The binding site on the adenine-specific DNA methyltransferase of Mycoplasmoides pneumoniae posed a problem of mixed chemistry: an antibody had to cover a patch of aromatic and aliphatic side chains while accommodating the charged and polar groups around it. All structures and binding effects described here were computed, and none was measured experimentally.

The target sequence was: MKAEKFPGLIAIYGSHSVIKHVDIKDIPQIKNNEEIAKYKIIVPHVYSRGNGTFGNYKPKVKIIKPNEICTETYLVVYPTESKVEIENVASYMRTKFFRFLVEIFKDSINTNSQNFKFIPLQDFSRPWNDRELYEKYGLTLEEQQYIEANISAYED

The starting antibody Fv was: VH: EVKLEESGAELVRPGASVTLSCAASGYNFSLSLQHWVKQPPVGGLEWIGTLLALVRLTAYNQNFKGRATLTADKSSSTAYMELRSLTSEDSAVYYCTRRRFLKGQKSGNYRRDYWGQGTSVTVSS VL: DIQMTQSPSSLSASLGGKVTITCQSSQDVFFRIGWYQHKPGKGPRLLIHYASILTPDIPSRFSGSGSGRDYSFSISNLEPEDTATYYCLQRNADENTFGAGTKLELK

Backbone model:
């Protein structure tokens, strides 16, 4: 599916879901347009929904389109030219398996790029669910039950 | 209760390799990070590397990269560290340690560390 | 790599007194600092985690504070068993760094 384009305007996603449209020429600090021209996922740097309790990391996984950008209050994840690929990345990020790994690597309510650095990539030509990931990594039933019991369901 | 049982003392020659083991009991082995730490006879503690068996994640201190290999056997709940190309500077006590978040607590808010008893490695000609 | 600068390298103090040990990181570590006590012939013992949270069964005379790059650890009402080497440790996913240690002797 072709990404929506606008005539010289770029949507900026800010705090509290405020969307602002600006001309790209009015953002002089941009020195590399490659990520701007791609699909990407944004997640907040700080996620306090769920009060930081273990297992409640479930940020809204938001795909933003080519020529959409975000403020520095977000982390940008997996820029790609492929809509199918980014949708499959999003399916992975919503799994309990992925969110469990994030919980292991973070020590606070803050999320940074280092928390994602060591989470395994998958074949993103296809979507992912928890059952497939549990099988791929050979989780015992006890391990699967632990993750299922301790990681909240994703609410889209 | 969580217990970490490390392998026994090793006496090895320079240039050889050694493999140390750390058997875990009392919790889900593959679901938490496991670390190896060096205590030389003189000087302070030094982190060697980290393992997460669930996804075979390994990470190494730069000083040990290429010489240390961390592995795990989930069926026996045992982590291993191979240290290669030993010199006298590798003579030390080696610890395994694990960290666990308590169920129902805020992440980063309440946890326990568990340490093995240490394995003495002596490198002499 | 994240570097940890721990000060002082050693100190002497009187029973019943108070000491403070500091660690400075080369970059912001967002409270991911633990403080360990290490005595000869034993494994290290975690006293403080997440910069200021006391580990269970650790006396409240041990305390930690700090933010950003600058963290402090204090022991009040010093007791003879507090003779040990103390370490800060930062953890950031796969980046784990101990401070050089502080040897505490009681006089």
């Amino acid at each position: 599916m072709k990404a929506e384009k606008f005539p010289g305007l770029i949507a900026i996603y800010g705090s509290h879901s405020v969307i602002k449209h600006v001309d790209i020429k009015d953002i002089p600090q941009i020195k590399n347009n490659e990520e701007i021209a791609k699909y990407k996922i944004i997640v907040p740097h700080v996620y306090s929904r769920g009060n930081g309790t273990f297992g409640n990391y479930k940020p809204k996984v938001k795909i933003i389109k080519p020529n959409e950008i975000c403020t520095e209050t977000y982390l940008v994840v997996y820029p790609t030219e492929s809509k199918v690929e980014i949708e499959n990345v999003a399916s992975y990020m919503r799994t309990k398996f992925f969110r469990f790994l994030v919980e292991i690597f973070k020590d606070s309510i803050n999320t940074n790029s280092q928390n994602f650095k060591f989470i395994p990539l998958q074949d993103f030509s296809r979507p992912w669910n928890d059952r497939e990931l549990y099988e791929k990594y050979g989780l015992t039933l006890e391990e699967q039950q632990y993750i299922e019991a301790n990681i909240s369901a994703y609410e889209d | 209760e969580v217990k970490l049982e490390e392998s026994g003392a090793e006496l090895v020659r320079p240039g050889a390799s050694v493999t140390l083991s750390c058997a875990a009991s009392g919790y889900n082995f593959s679901l938490s990070l496991q670390h190896w730490v060096k205590q030389p006879p003189v000087g302070g503690l030094e982190w060697i590397g980290t393992l997460l068996a669930l996804v075979r994640l390994t990470a190494y201190n730069q000083n040990f990269k290429g010489r240390a290999t961390l592995t795990a056997d989930k069926s026996s709940s045992t982590a291993y560290m191979e240290l290669r190309s030993l010199t006298s500077e590798d003579s030390a006590v080696y610890y395994c340690t694990r960290r666990r978040f308590l169920k129902g607590q805020k992440s980063g808010n309440y946890r326990r560390d568990y340490w093995g008893q240490g394995t003495s490695v002596t490198v002499s000609s | 790599d994240i570097q940890m600068t721990q000060s002082p390298s050693s100190l002497s103090a009187s029973l019943g007194g108070k000491v403070t040990i500091t660690c400075q990181s080369s970059q912001d570590v967002f409270f991911r600092i633990g403080w360990y006590q290490h005595k000869p012939g034993k494994g290290p013992r975690l006293l403080i985690h997440y910069a200021s949270i006391l580990t269970p069964d650790i006396p409240s005379r041990f305390s930690g504070s700090g933010s950003g790059r600058d963290y402090s650890f204090s022991i009040s009402n010093l007791e003879p068993e507090d003779t040990a080497t103390y370490y800060c440790l930062q953890r950031n996913a796969d980046e784990n760094t101990f401070g050089a240690g502080t040897k505490l002797e009681l006089k």

Residues are numbered sequentially along each chain; antibody residues are marked VH or VL. Initially, VH Leu31, Leu33, Leu52, Leu54, Val55 and Leu57 covered the hydrophobic patch, while VH Lys74 and Arg99 formed salt bridges with target Glu143 and Asp107, respectively. This design began as the incumbent, the best so far, against which a candidate was judged.

The first candidate combined VH Lys106Gln, Ser107Gly and Gly108Leu in CDR-H3. Of the original residues, only the serine reached the target, grazing Gly52, Thr53 and Ser108. Predicted binding was essentially unchanged. None of the replacements made a lasting contact, suggesting that this stretch contributed little.

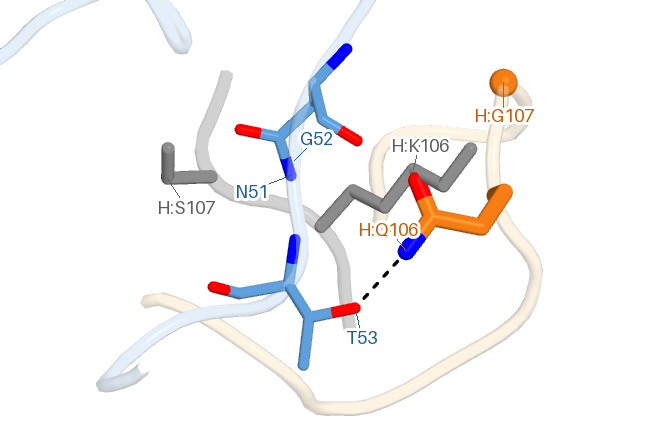
VH Ser107Gly and Lys106Gln are shown near target Asn51, Gly52 and Thr53, with the old binder overlaid on the new pose, old side chains gray, new ones orange and target residues blue. These views use one predicted model apiece and draw its polar contacts as dashes; a bond that most other predictions lack is treated as absent in the text.

VH Arg111Gly removed a CDR-H3 side chain that brushed target Asp107. The candidate ranked level with the incumbent. Glycine made no stable contact and the pose shifted, trading some packing for other packing. The arginine's marginal contact therefore seemed dispensable.

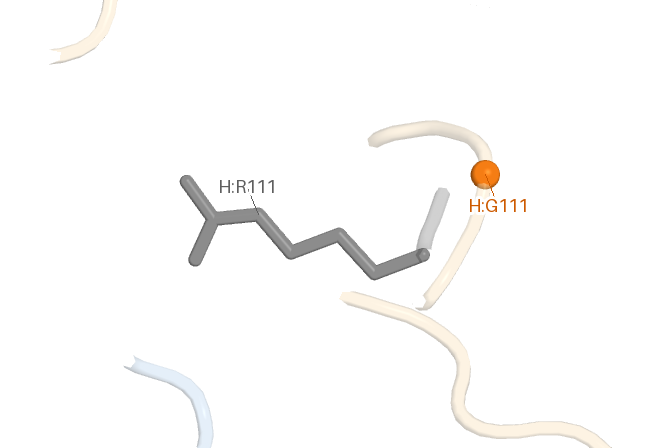
VH Arg111Gly is shown with the old binder overlaid on the new pose and no target residue close enough to draw.

VH Gly104Leu added bulk where CDR-H3 had lightly touched target Thr53. The mutation was computed to be neutral. Leucine found no steady partner, and a hydrophobic group generally helps only if binding buries it.

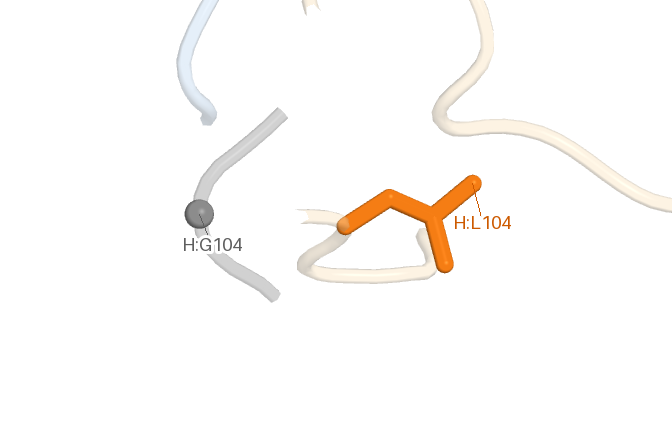
VH Gly104Leu is shown with the old binder superimposed on the new pose and no target residue within drawing range.

The next candidate carried VH Gln105Pro, Lys106Ala and Arg111Lys. The glutamine had skimmed target Thr53 and Phe54, the lysine had no regular partner, and the arginine had brushed target Asp107. There was no appreciable predicted gain or loss. VH Lys111 formed a salt bridge with that aspartate, while the other new residues made no sustained contact. The cost of stripping water from the charges may have offset their attraction.

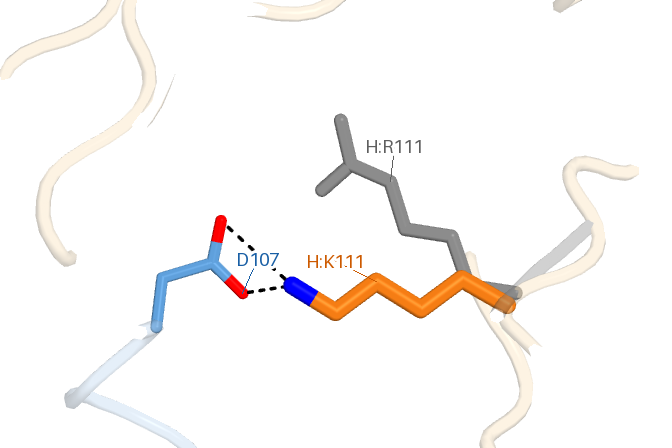
VH Arg111Lys is shown with target Asp107.

VH Leu33Met and Leu52Pro were tried together with VL Tyr50Ser. Both leucines had rested against target Ile104, the second also against Phe105, and the tyrosine had lain on target Ser108. The result was a poorer predicted binder, and it was set aside. VH Met33 contacted target Ile104 and Phe105, VH Pro52 contacted target Phe105 and Phe118, and VL Ser50 hydrogen-bonded to the backbone of target Asp107. Proline may have strained CDR-H2, or the small serine may have left surface uncovered, but no single mutation could be blamed.

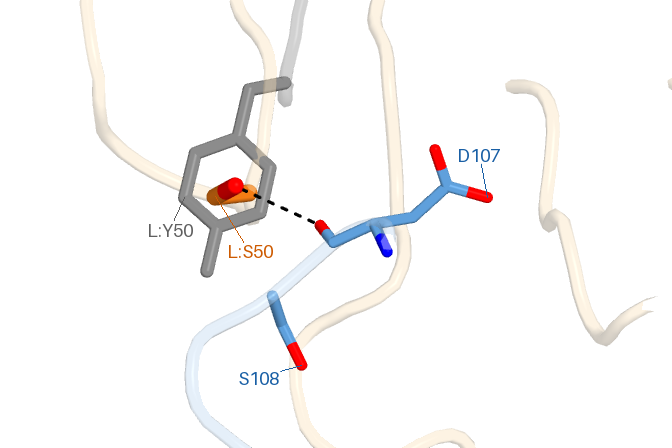
VL Tyr50Ser is shown with target Asp107 and Ser108.

VH Ser30Pro replaced a CDR-H1 residue that hydrogen-bonded to target Glu143. The ranking hardly moved. Proline lay against the same glutamate, so packing apparently substituted for a hydrogen bond of modest value.

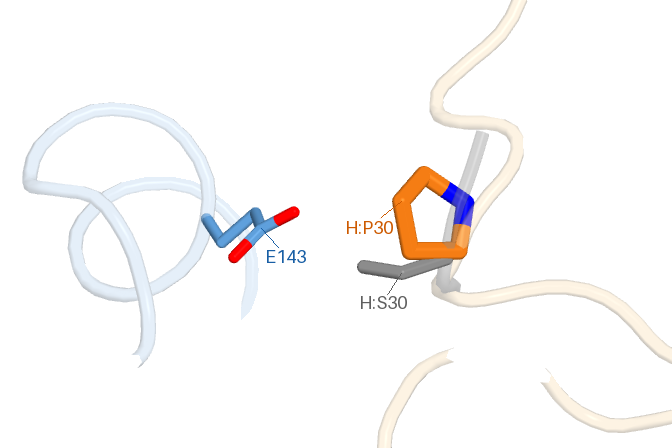
VH Ser30Pro is shown beside target Glu143.

In CDR-L1, VL Arg32His altered a side chain that leaned on target Asp107. Predicted binding stayed about the same. Histidine kept that packing and added a hydrogen bond to the aspartate, while VL Ala93 lost contact with target Phe118. These changes may have cancelled.

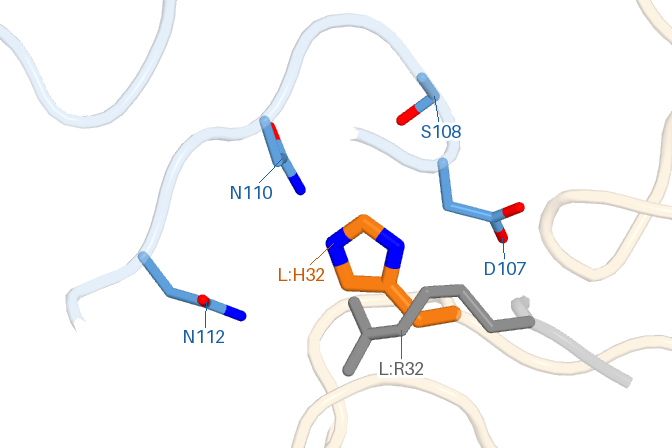
VL Arg32His is shown with target Asp107, Ser108, Asn110 and Asn112.

VH Gly104Ser put a small polar group where glycine had grazed target Thr53. The computed effect was negligible. Although peripheral contacts appeared elsewhere, serine, like leucine before it, did not engage the target. The position seemed tolerant, and the starting design remained the incumbent.

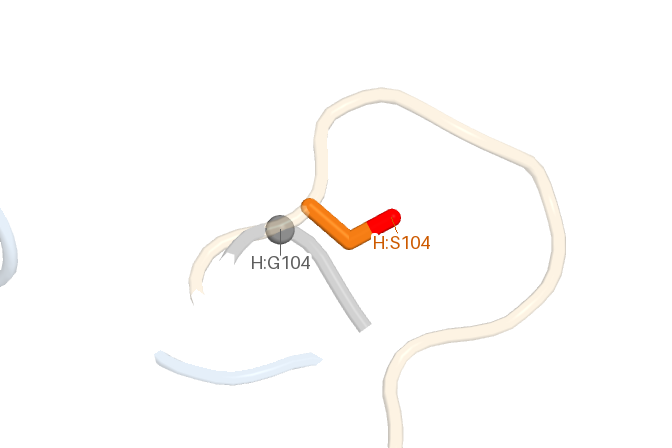
VH Gly104Ser is shown with no target residue near enough to draw.

VL Tyr50Arg exchanged the CDR-L2 ring that lay on target Ser108 for a long, cationic side chain. The mutation was computed to be favorable, and this candidate became the incumbent. Arginine still packed against the serine; elsewhere, VH Ala59 reached target Phe118 and VL Asn92 hydrogen-bonded to target Asn112. A positive charge near target Asp107 may have helped, although the new arginine formed no salt bridge. Unlike the serine tried here earlier, it also preserved the original packing.

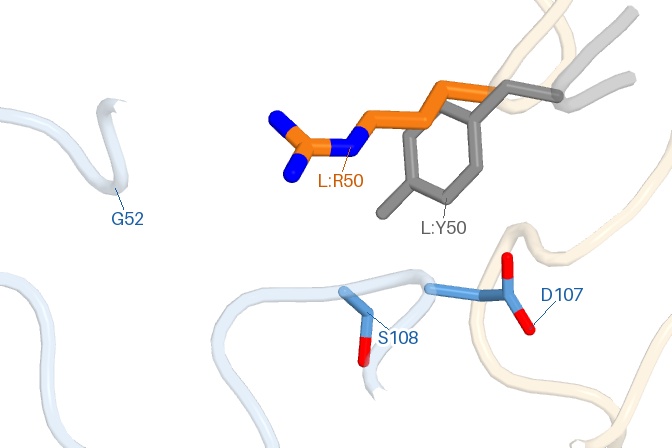
VL Tyr50Arg is shown with target Gly52, Asp107 and Ser108.

On this background, VH Asn109Ser was combined with VL Phe30Gln and Arg32Tyr. The asparagine had hydrogen-bonded to the target backbone at Gly52 and Phe54 and packed against Thr53. The phenylalanine had skimmed target Ser108 and Asn110, and the arginine had rested on target Asp107. The candidate ranked alongside the incumbent and was not retained. In a shifted pose, VH Ser109 kept only the bond to target Phe54, while VL Tyr32 and, faintly, VL Gln30 met target Asn110. New contacts from VH Arg99 and Phe101 to target Asp107 may have compensated for those lost.

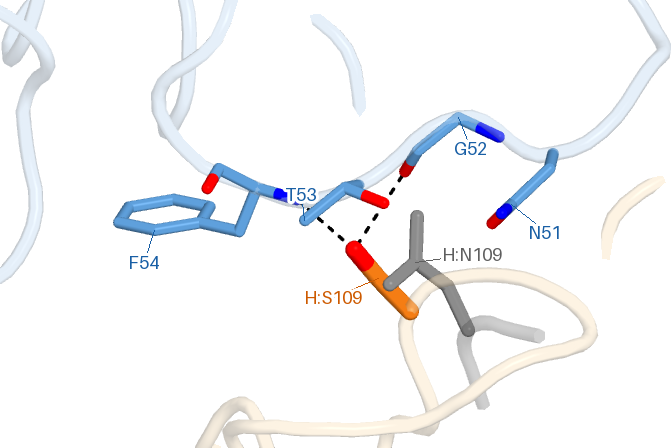
VH Asn109Ser is shown with target Asn51, Gly52, Thr53 and Phe54.

VH Leu102Glu introduced a charge at a CDR-H3 position that had no persistent target contact. It made little difference to predicted binding. The glutamate was likewise unengaged, and presumably stayed solvated.

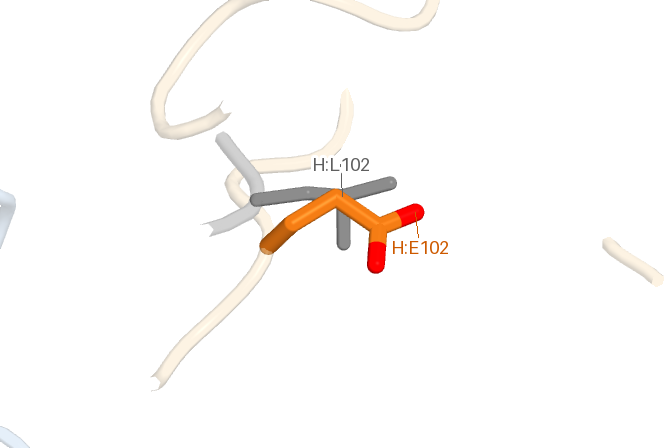
VH Leu102Glu is shown without target residues, none being close enough to draw.

Another candidate joined VH Tyr27His, Ser30Gly and Phe101Leu. On the target, the tyrosine had brushed Tyr146, the serine had bonded to Glu143, and the phenylalanine had packed against Phe54. The combination was computed to be neutral. VH His27 made no stable contact and VH Gly30 only grazed the glutamate, but VH Leu101 met target Phe54, Glu103 and Ile104, and its backbone hydrogen-bonded to target Tyr146. Broader contact in CDR-H3 possibly balanced the losses in CDR-H1.

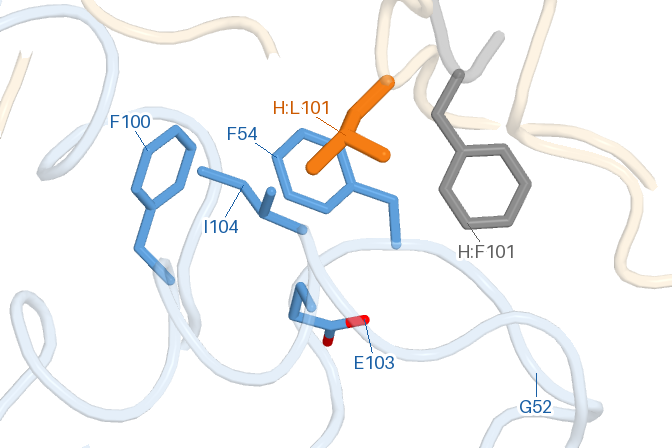
VH Phe101Leu is shown with target Gly52, Phe54, Phe100, Glu103 and Ile104.

VH Tyr27Gln changed only the residue at the fringe of target Tyr146. It ranked about equally, leaving the incumbent in place. Glutamine packed against and hydrogen-bonded to target Glu142, but the VH Ala59 and VL Asn92 contacts gained earlier disappeared. An extra polar contact at the rim again appeared to bring little net benefit.

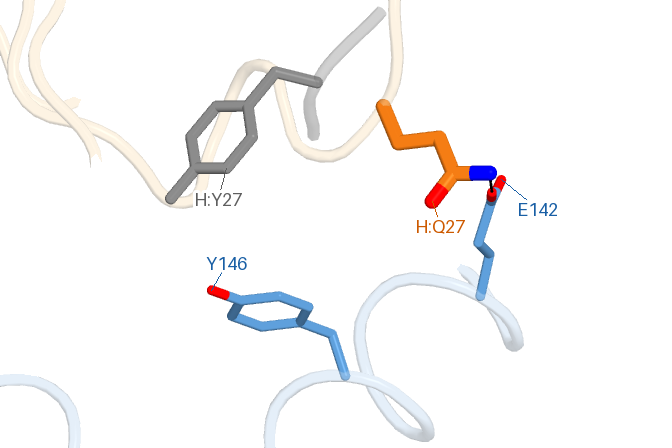
VH Tyr27Gln is shown with target Glu142 and Tyr146.

VH Val55Ile was tried with VL Arg91Gln and Ala93Val. The valine had sat against target Leu101, Pro120 and Tyr137, the arginine had just reached target Asp107, and the alanine, in this incumbent, had touched target Phe105. The candidate ranked higher and became the incumbent. VH Ile55 kept the same partners with a larger side chain, VL Val93 spanned target Phe105 and Phe118, and VL Gln91 remained marginal. The pose shifted and some contacts were lost, including that of VH Leu33 with target Phe105. Fuller burial of the hydrophobic patch was a plausible explanation, though the mutations were not tested separately.

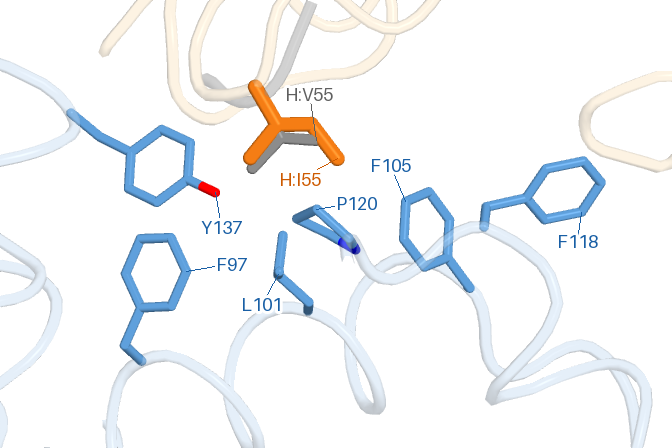
VH Val55Ile is shown with target Phe97, Leu101, Phe105, Phe118, Pro120 and Tyr137.

The best design overall thus carried VH Val55Ile and VL Tyr50Arg, Arg91Gln and Ala93Val. It was a better predicted binder than the starting antibody, with an interface modelled at moderate confidence.

Its sequence was: VH: EVKLEESGAELVRPGASVTLSCAASGYNFSLSLQHWVKQPPVGGLEWIGTLLALIRLTAYNQNFKGRATLTADKSSSTAYMELRSLTSEDSAVYYCTRRRFLKGQKSGNYRRDYWGQGTSVTVSS VL: DIQMTQSPSSLSASLGGKVTITCQSSQDVFFRIGWYQHKPGKGPRLLIHRASILTPDIPSRFSGSGSGRDYSFSISNLEPEDTATYYCLQQNVDENTFGAGTKLELK

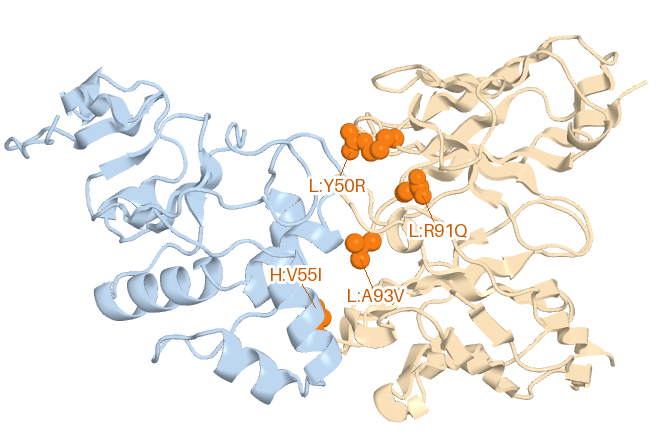
The final complex is shown with the target pale blue, the binder pale orange and side chains that differ from the start as orange spheres.

The predictions favored a binder that covered the hydrophobic patch with branched aliphatic side chains. VH Leu31 and Leu54 lay over target Phe100, VH Leu33 and Leu52 over target Ile104, and VH Ile55 against target Leu101, Pro120 and Tyr137. VH Leu57 and VL Val93 shared target Phe105 and Phe118, while a hydrophobic residue at VH position 101 covered target Phe54. At the polar rim, arginine at VL position 50, beside target Ser108, was the only mutation to give a predicted gain on its own, and VL Asn92 and Asp94 supplied partners for target Gln114 and Lys117.

The predictions offered little reward for varying VH positions 104 to 108 or for adding isolated hydrogen bonds and salt bridges at the edge. The change to avoid was the combined substitution of methionine and proline for VH Leu33 and Leu52 with a small serine at VL position 50.